# Mutating a minibinder against a LytR/AlgR response regulator

The target is a transcription factor of the LytR/AlgR response regulator family from Arcicella, or possibly one domain of it.

Target sequence: MKNQKDSEREIVNVGVDKIEVSDIVMLQATINYTIIYMNNGKQYLSAKTIKSYETLCKKESFLRIHRSYIINSEYLTDYSFVNSYVILSNTMKASISRRCRNQFKMYYVQRKKRMATQK

The starting binder has 85 residues: SLDEFAERIKRELKRLAPGARVVSESDEDDYEFYVKYSESSSSSSSSSSSAGGARPIRIVIVFPRDGPPSFEDLIEQVREMLRNQ

Folding the sequences together gives this model.
């Protein structure tokens, strides 16, 4: 039975594909679809709502920062505090909602501290 | 109507990505389309052979066999995804 740590770690089903969660850069909601952006440039256009993917946020690296965005902070490359958005490794920009602003700022500061000490 | 809908999608995907191969497959609940470019490799940015390898542009469209909520919206989203490549 591997329904605890292993499920937290690894796989989400998108149609017939089983994809590794660590390969996801971000998810973006549209009116009727969710776009899932992968680290290899592959993109999934899913007819499921972004809410159906919120279980990804059980992992510490995944953050719902906007009603339209779930990001994987492992791919975070930049953050604009003034304009309230982040940039991911695929060069995409994702807005941070007002409700998430302070929480994300605290997260980002701690992340930078961790990366500076760990190298 | 299921096969008819899939045929419409394939036709529009080929219009949107004329240099691409469109492949489809399905299971009991979902229908998937893959857009694969065999000619779209750039000469300079994809010159690495041992490190990251080539990154083909690939869009996978997943929806229930009853079809997407809006065909026109689906096609517009795919158009936007291809434009951002």
């Amino acid at each position: 039975m591997k329904n605890q740590k292993d499920s937290e770690r690894e796989i989400v089903n998108v149609g017939v594909d089983k994809i590794e969660v660590s390969d996801i850069v971000m998810l973006q909601a549209t009116i009727n679809y969710t776009i899932i952006y992968m680290n290899n440039g592959k993109q999934y256009l899913s007819a499921k709502t972004i809410k159906s993917y919120e279980t990804l946020c059980k992992k510490e690296s995944f953050l719902r920062i906007h009603r339209s965005y779930i990001i994987n902070s492992e791919y975070l490359t930049d953050y604009s505090f003034v304009n309230s958005y982040v940039i991911l490794s695929n060069t995409m920009k994702a807005s941070i909602s007002r409700r998430c602003r302070n929480q994300f700022k605290m997260y980002y500061v701690q992340r930078k501290k961790r990366m500076a000490t760990q190298k | 109507s299921l096969d008819e809908f899939a045929e419409r999608i394939k036709r529009e995907l080929k219009r949107l990505a004329p240099g691409a191969r469109v492949v489809s497959e399905s299971d009991e609940d979902d229908y998937e389309f893959y857009v694969k470019y065999s000619e779209s490799s750039s000469s300079s940015s994809s010159s690495s052979s041992s490190a990251g390898g080539a990154r083909p542009i690939r869009i996978v469209i997943v929806f229930p066999r009853d079809g997407p909520p809006s065909f026109e919206d689906l096609i517009e989203q795919v158009r936007e995804m291809l434009r951002n490549q």

The target site comprises strand residues V14, D17, I35 and G41 to S46, together with loop residues G15, V16, T30, N32, Y33, A47 and K48. The starting binder has no reliably modelled position on the target.

All structures here are computed, and each verdict on binding describes the quality of a predicted interface, untested by experiment. Every step mutates the incumbent, the best design so far, and is judged against it.

## Step 1: P69Y

P69Y lowers predicted affinity, and the starting design remains the incumbent. A rigid proline in a binder loop gives way to a large aromatic residue with a freer backbone. Neither design can be placed reliably on the target, so contacts cannot explain the loss.

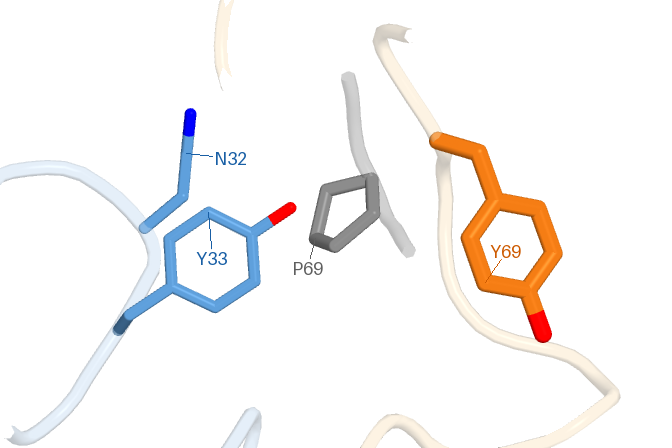
P69Y is shown with target N32 and Y33, with the old side chain in gray, the new one in orange and target residues in blue. Dashes in these pictures mark polar contacts in a single prediction; the text goes by what most predictions agree on, which may be fewer bonds.

## Step 2: Q85N

Q85N is predicted to be tolerated, without benefit, and is not kept. It shortens the binder's last side chain by one methylene while preserving the amide. The binding mode stays uncertain.

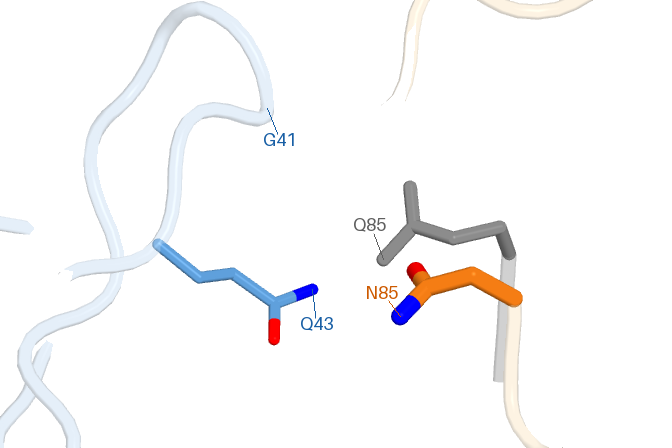
Q85N is shown with target G41 and Q43.

## Step 3: V62L/L74N/M81V

V62L/L74N/M81V is predicted to be damaging and is discarded. It enlarges a side chain in the binder's third strand, while in the second helix it makes a leucine polar and replaces methionine with a poorer helix former. With neither complex well defined, no single mutation can be blamed.

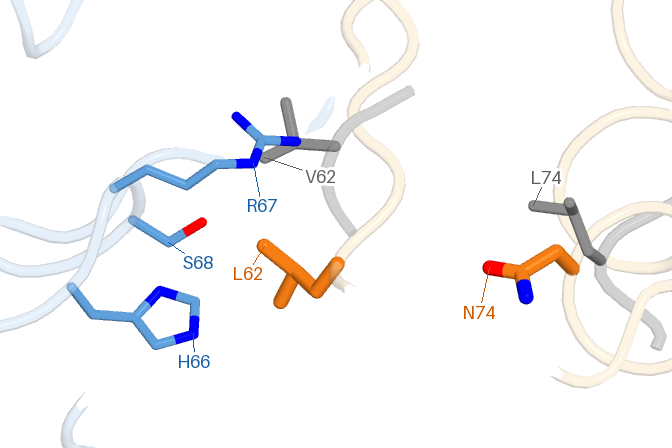
V62L and L74N are shown on superimposed binders, with target H66, R67 and S68.

## Step 4: V62A

With V62A, predicted affinity is lower, so valine stays. Alanine is smaller and less suited to a β-strand, which may weaken the binder's third strand. Again there are no dependable contacts to compare.

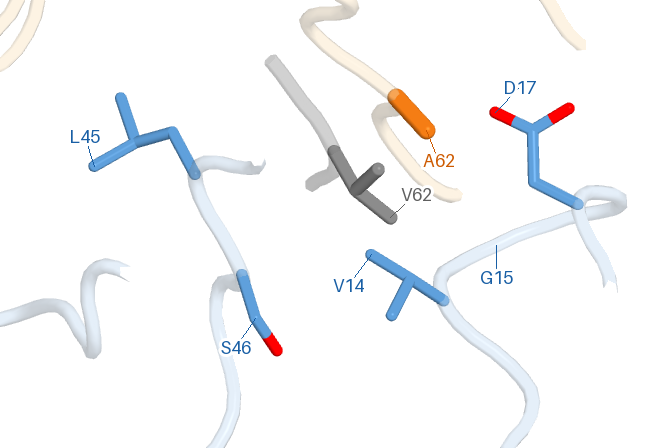
V62A is shown with target V14, G15, D17, L45 and S46.

## Step 5: E39S/G67K/D73E

E39S/G67K/D73E gives much higher predicted affinity and becomes the incumbent. The binder now takes a defined position on the target. In its second helix, E73 hydrogen-bonds to target N32, whereas its loop residues S39 and K67 make no lasting contact with the target.

Glutamate reaches one methylene farther than aspartate, which plausibly brings the carboxylate within range of the target's amide. The mutations arrive together, however, and the loop changes could contribute indirectly. All three are carried forward.

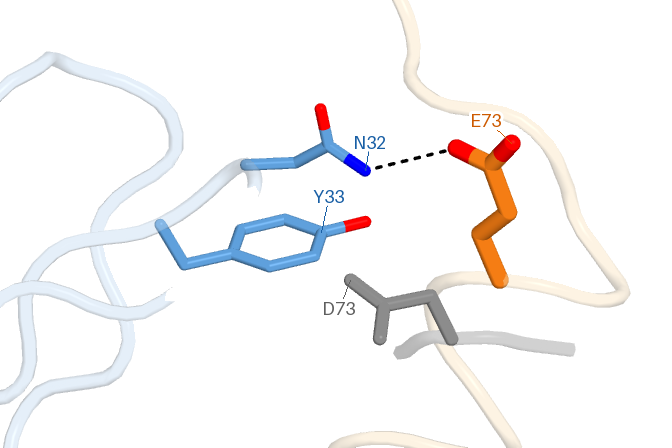
D73E is shown with target N32 and Y33.

## Step 6: V62A

On the new incumbent, V62A is predicted to be severely damaging and is rejected. Binder V62 rests against target V14, and its backbone hydrogen-bonds to the backbone of target L45 and A47, pairing the third strand with the target. The alanine variant has no settled binding mode. Since alanine has the same backbone groups, the pairing probably depends on valine's packing or its preference for a strand.

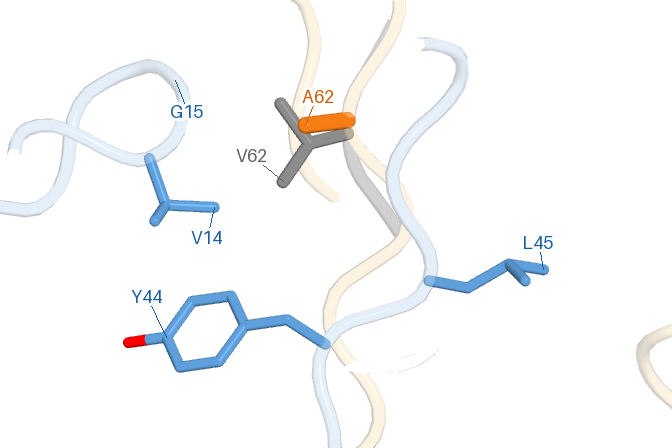
V62A is overlaid on the incumbent's pose, with target V14, G15, Y44 and L45.

## Step 7: Q77M

Q77M sharply lowers predicted affinity, and glutamine is retained. From the binder's second helix, Q77 lies against target T30, Y33 and L45; with methionine, the complex becomes uncertain. Methionine is similar in size and might seem suited to this partly hydrophobic patch. The result suggests that the amide's shape or polarity matters, although no hydrogen bond to the target accounts for it.

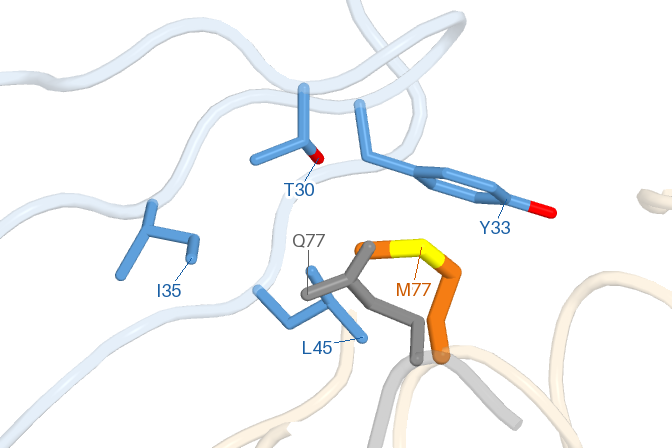
Q77M is shown with target T30, Y33, I35 and L45.

## Step 8: I59V

Predicted affinity is far lower with I59V, which is dropped. Binder I59, in the third strand, only grazes target Q43, yet removing one carbon leaves the binder without a reliable placement. That slight contact does not explain so large an effect. Isoleucine may instead support the strand within the binder's own fold.

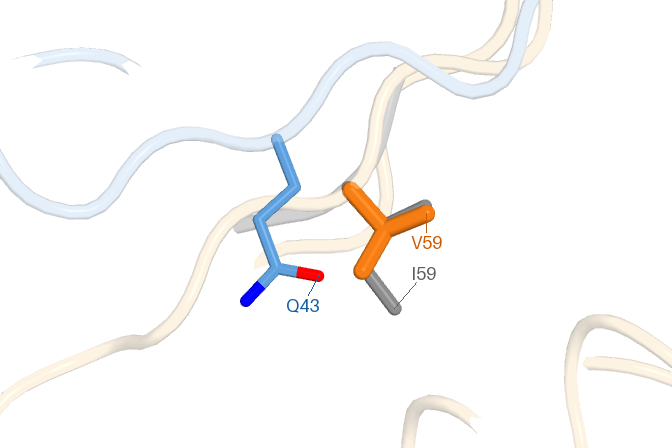
I59V is shown with target Q43.

## Step 9: D27N/P64M/L74M

D27N/P64M/L74M is predicted to be very damaging, and the incumbent stands. Beforehand, binder loop residue D27 packs against target V16, P64 in the third strand brushes target A47, and L74 in the second helix meets target Y33. Afterwards no defined complex remains. Losing proline's rigidity or leucine's branched shape could be responsible, but this step cannot separate the mutations.

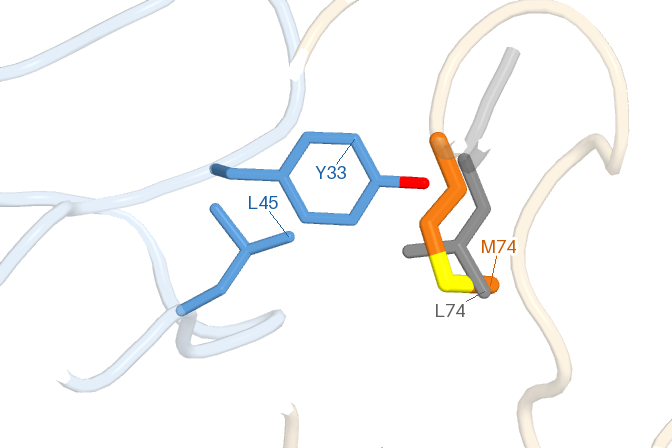
L74M is shown with target Y33 and L45.

## Step 10: D27N

D27N alone is predicted to be advantageous and joins the incumbent. Binder N27 lies against target V16 just as aspartate does, while a hydrogen bond from binder R55 to the backbone of target N40 disappears. These contacts do not explain the gain, though a neutral residue may be more comfortable near target D17.

The result also suggests that the damage in step 9 comes from P64M, L74M or the combination, rather than from D27N by itself.

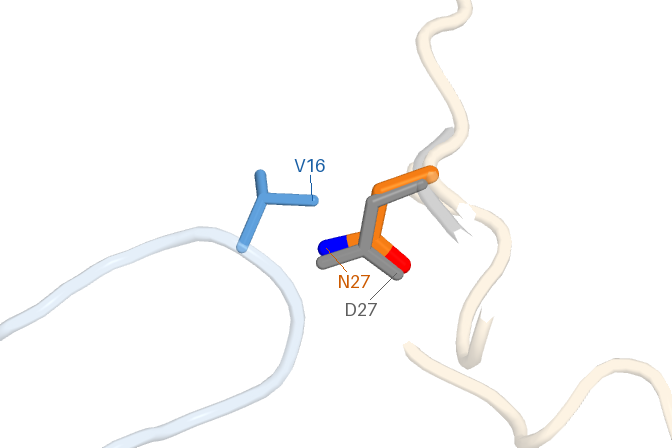
D27N is shown with target V16.

## Step 11: V62F

V62F makes predicted affinity much lower and is not adopted. In the incumbent, binder V62 fits against target V14 and G15 while its backbone pairs with target L45 and A47. With phenylalanine the binding mode is no longer clear, perhaps because the ring cannot fit while the strands stay paired. As alanine also fares badly, the position appears to favor valine's intermediate size and β-branching.

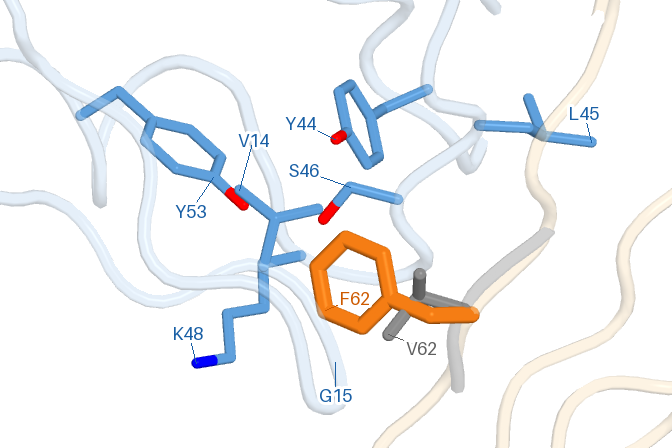
V62F is shown with target V14, G15, Y44, L45, S46, K48 and Y53.

## Step 12: I59S/P69E/E73I

I59S/P69E/E73I is predicted to be highly damaging and is set aside. In the incumbent, binder I59 lightly touches target Q43, P69 sits against target Y33, and E73 hydrogen-bonds to target N32. The variant cannot be positioned reliably.

Each mutation has a plausible cost: serine removes hydrophobic bulk from the strand, glutamate replaces a ring suited to packing on tyrosine, and isoleucine cannot form a side-chain hydrogen bond. Their individual shares are unknown.

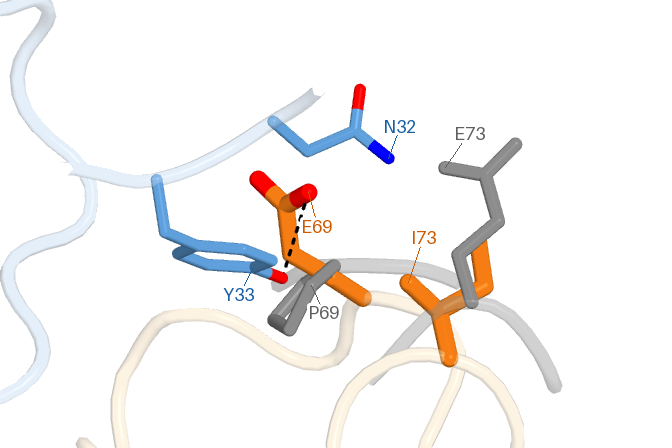
E73I and P69E are shown with target N32 and Y33.

## Step 13: D30H

D30H lowers predicted affinity, so aspartate remains. At this position in the binder's second strand, both residues pack against target G15, leaving the difference unexplained by contacts. Histidine's larger ring may fit less well. Evidently, removing a negative charge does not help everywhere along this target loop.

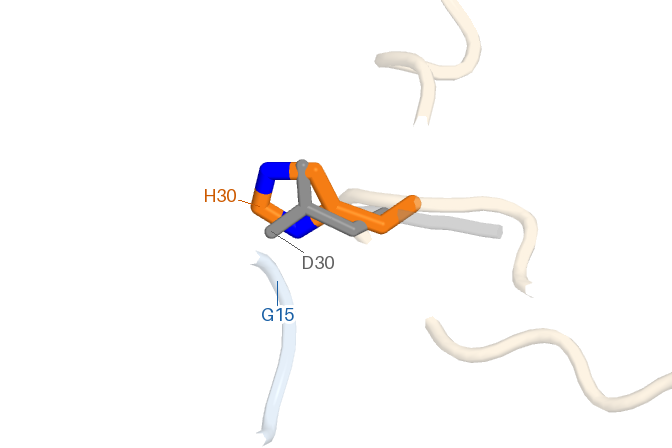
D30H is shown with target G15.

## Step 14: R58N

Predicted affinity is higher with R58N, and this variant becomes the incumbent. Binder position 58, in the loop entering the third strand, keeps its backbone hydrogen bond to the backbone of target Q43. Its neighbor I57 now packs against that same target residue. Replacing the long, charged arginine may let the loop settle closer, so that the benefit comes through an adjacent side chain.

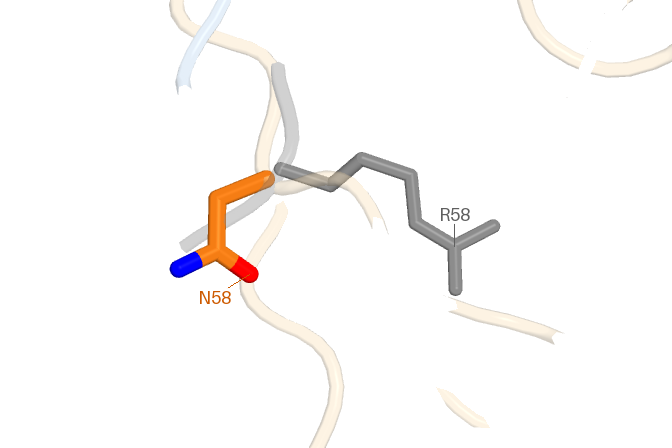
R58N is shown with no target residue near enough to be drawn.

## Step 15: G19K/S70D/Q77P

G19K/S70D/Q77P is predicted to be strongly damaging, leaving the incumbent in place. In the binder's loops, position 19 has no persistent target contact before or after, and position 70 still just skims target Y33. Binder P77 keeps glutamine's contact with target Y33 but loses target T30 and L45, and binder V62 no longer packs against target S46.

Proline is the likeliest cause, since it is short and lacks the backbone NH that a helix uses, but its effect is not isolated.

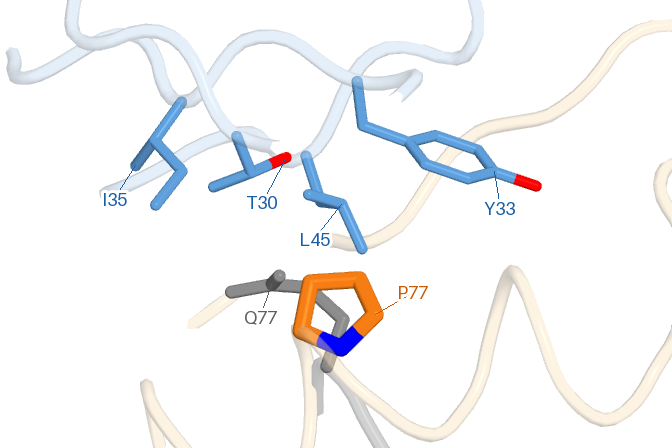
Q77P is shown with target T30, Y33, I35 and L45.

## Step 16: E32S

E32S is predicted to be advantageous and is carried forward. In the binder's second strand, E32 packs against target V16 and hydrogen-bonds to its backbone, but also puts a negative charge close to target D17. Serine keeps both the packing and the hydrogen bond without the charge, so relief of repulsion is the probable reason for the gain.

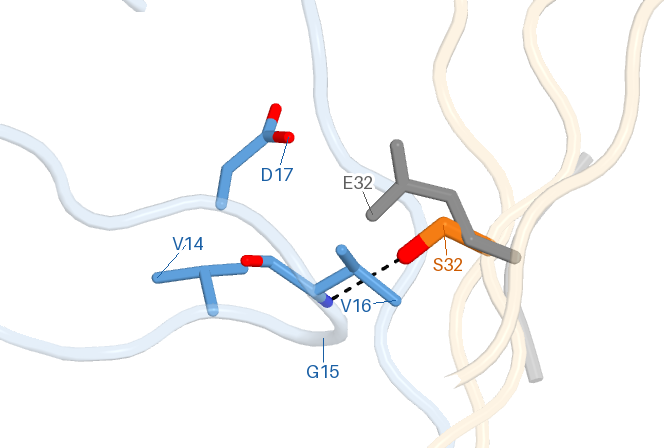
E32S is shown with target V14, G15, V16 and D17.

## Step 17: Q85N

Q85N leaves predicted affinity essentially unchanged, and the incumbent is kept. The binder's terminal glutamine has no stable contact with the target, and asparagine only brushes target Q43. As in step 2, the choice between these amides seems to matter little.

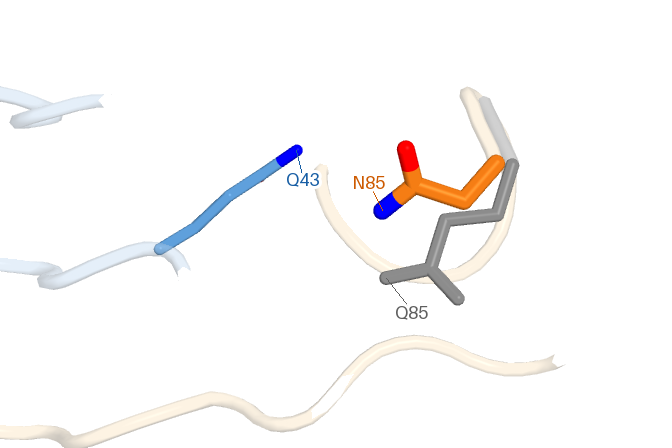
Q85N is shown with target Q43.

## Step 18: E25F/N58H/I61R

E25F/N58H/I61R gives far lower predicted affinity and is rejected. In the incumbent, binder E25 in the first strand lies against target V16, N58 pairs through its backbone with target Q43, and I61 in the third strand packs against target L45.

The variant docks differently. Binder F25 meets target Q28, T30 and I35, H58 has no consistent partner, and R61 just reaches target T91. A charged arginine may be unwelcome against target L45, while phenylalanine may favor another patch, but neither effect is tested alone.

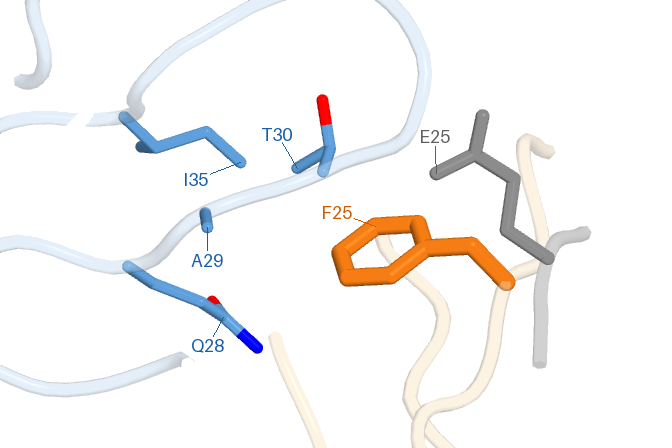
E25F is shown on superimposed binders, with target Q28, A29, T30 and I35.

## The final design

The best design is the incumbent from step 16, which carries D27N/E32S/E39S/R58N/G67K/D73E. Its predicted affinity is far higher than that of the starting binder, and its interface is modelled with confidence.

Final sequence: SLDEFAERIKRELKRLAPGARVVSESNEDDYSFYVKYSSSSSSSSSSSSSAGGARPINIVIVFPRDKPPSFEELIEQVREMLRNQ

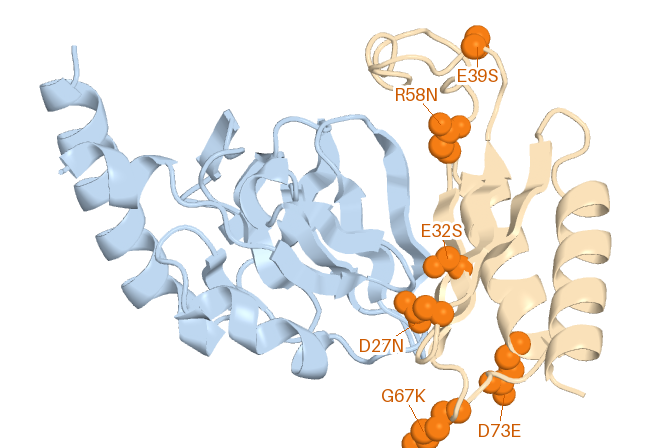
The final complex is shown with the target in pale blue, the binder in pale orange and the side chains that differ from the start as orange spheres.

## What this target wants from a binder

The predictions favor a binder strand paired with the target's, with the backbone of binder N58, V60 and V62 bonded to that of target Q43, L45 and A47. Branched hydrophobic residues fill binder positions 59 to 62. Valine is preferred to both alanine and phenylalanine at 62, isoleucine to valine at 59, and asparagine to arginine just before the strand at 58.

Alongside, binder P69, L74, Q77 and M81 cover the patch formed by target T30, Y33, I35 and L45, and binder E73 hydrogen-bonds to target N32. The favored design has nonpolar side chains at binder positions 69, 74 and 81, a long hydrogen-bond acceptor at 73, and glutamine at 77, where even methionine is a poor substitute.

Near target V16 and D17, the predictions favor compact, neutral polar residues such as binder N27 and S32, with binder Y34 hydrogen-bonding to target D17. Binder position 30, facing target G15, still prefers aspartate to histidine.

They disfavor a negative charge close to target D17 and changes of size at binder position 62. Less certainly, because these mutations come only in combinations, they also argue against proline within the contacting helix and a charged side chain facing target L45.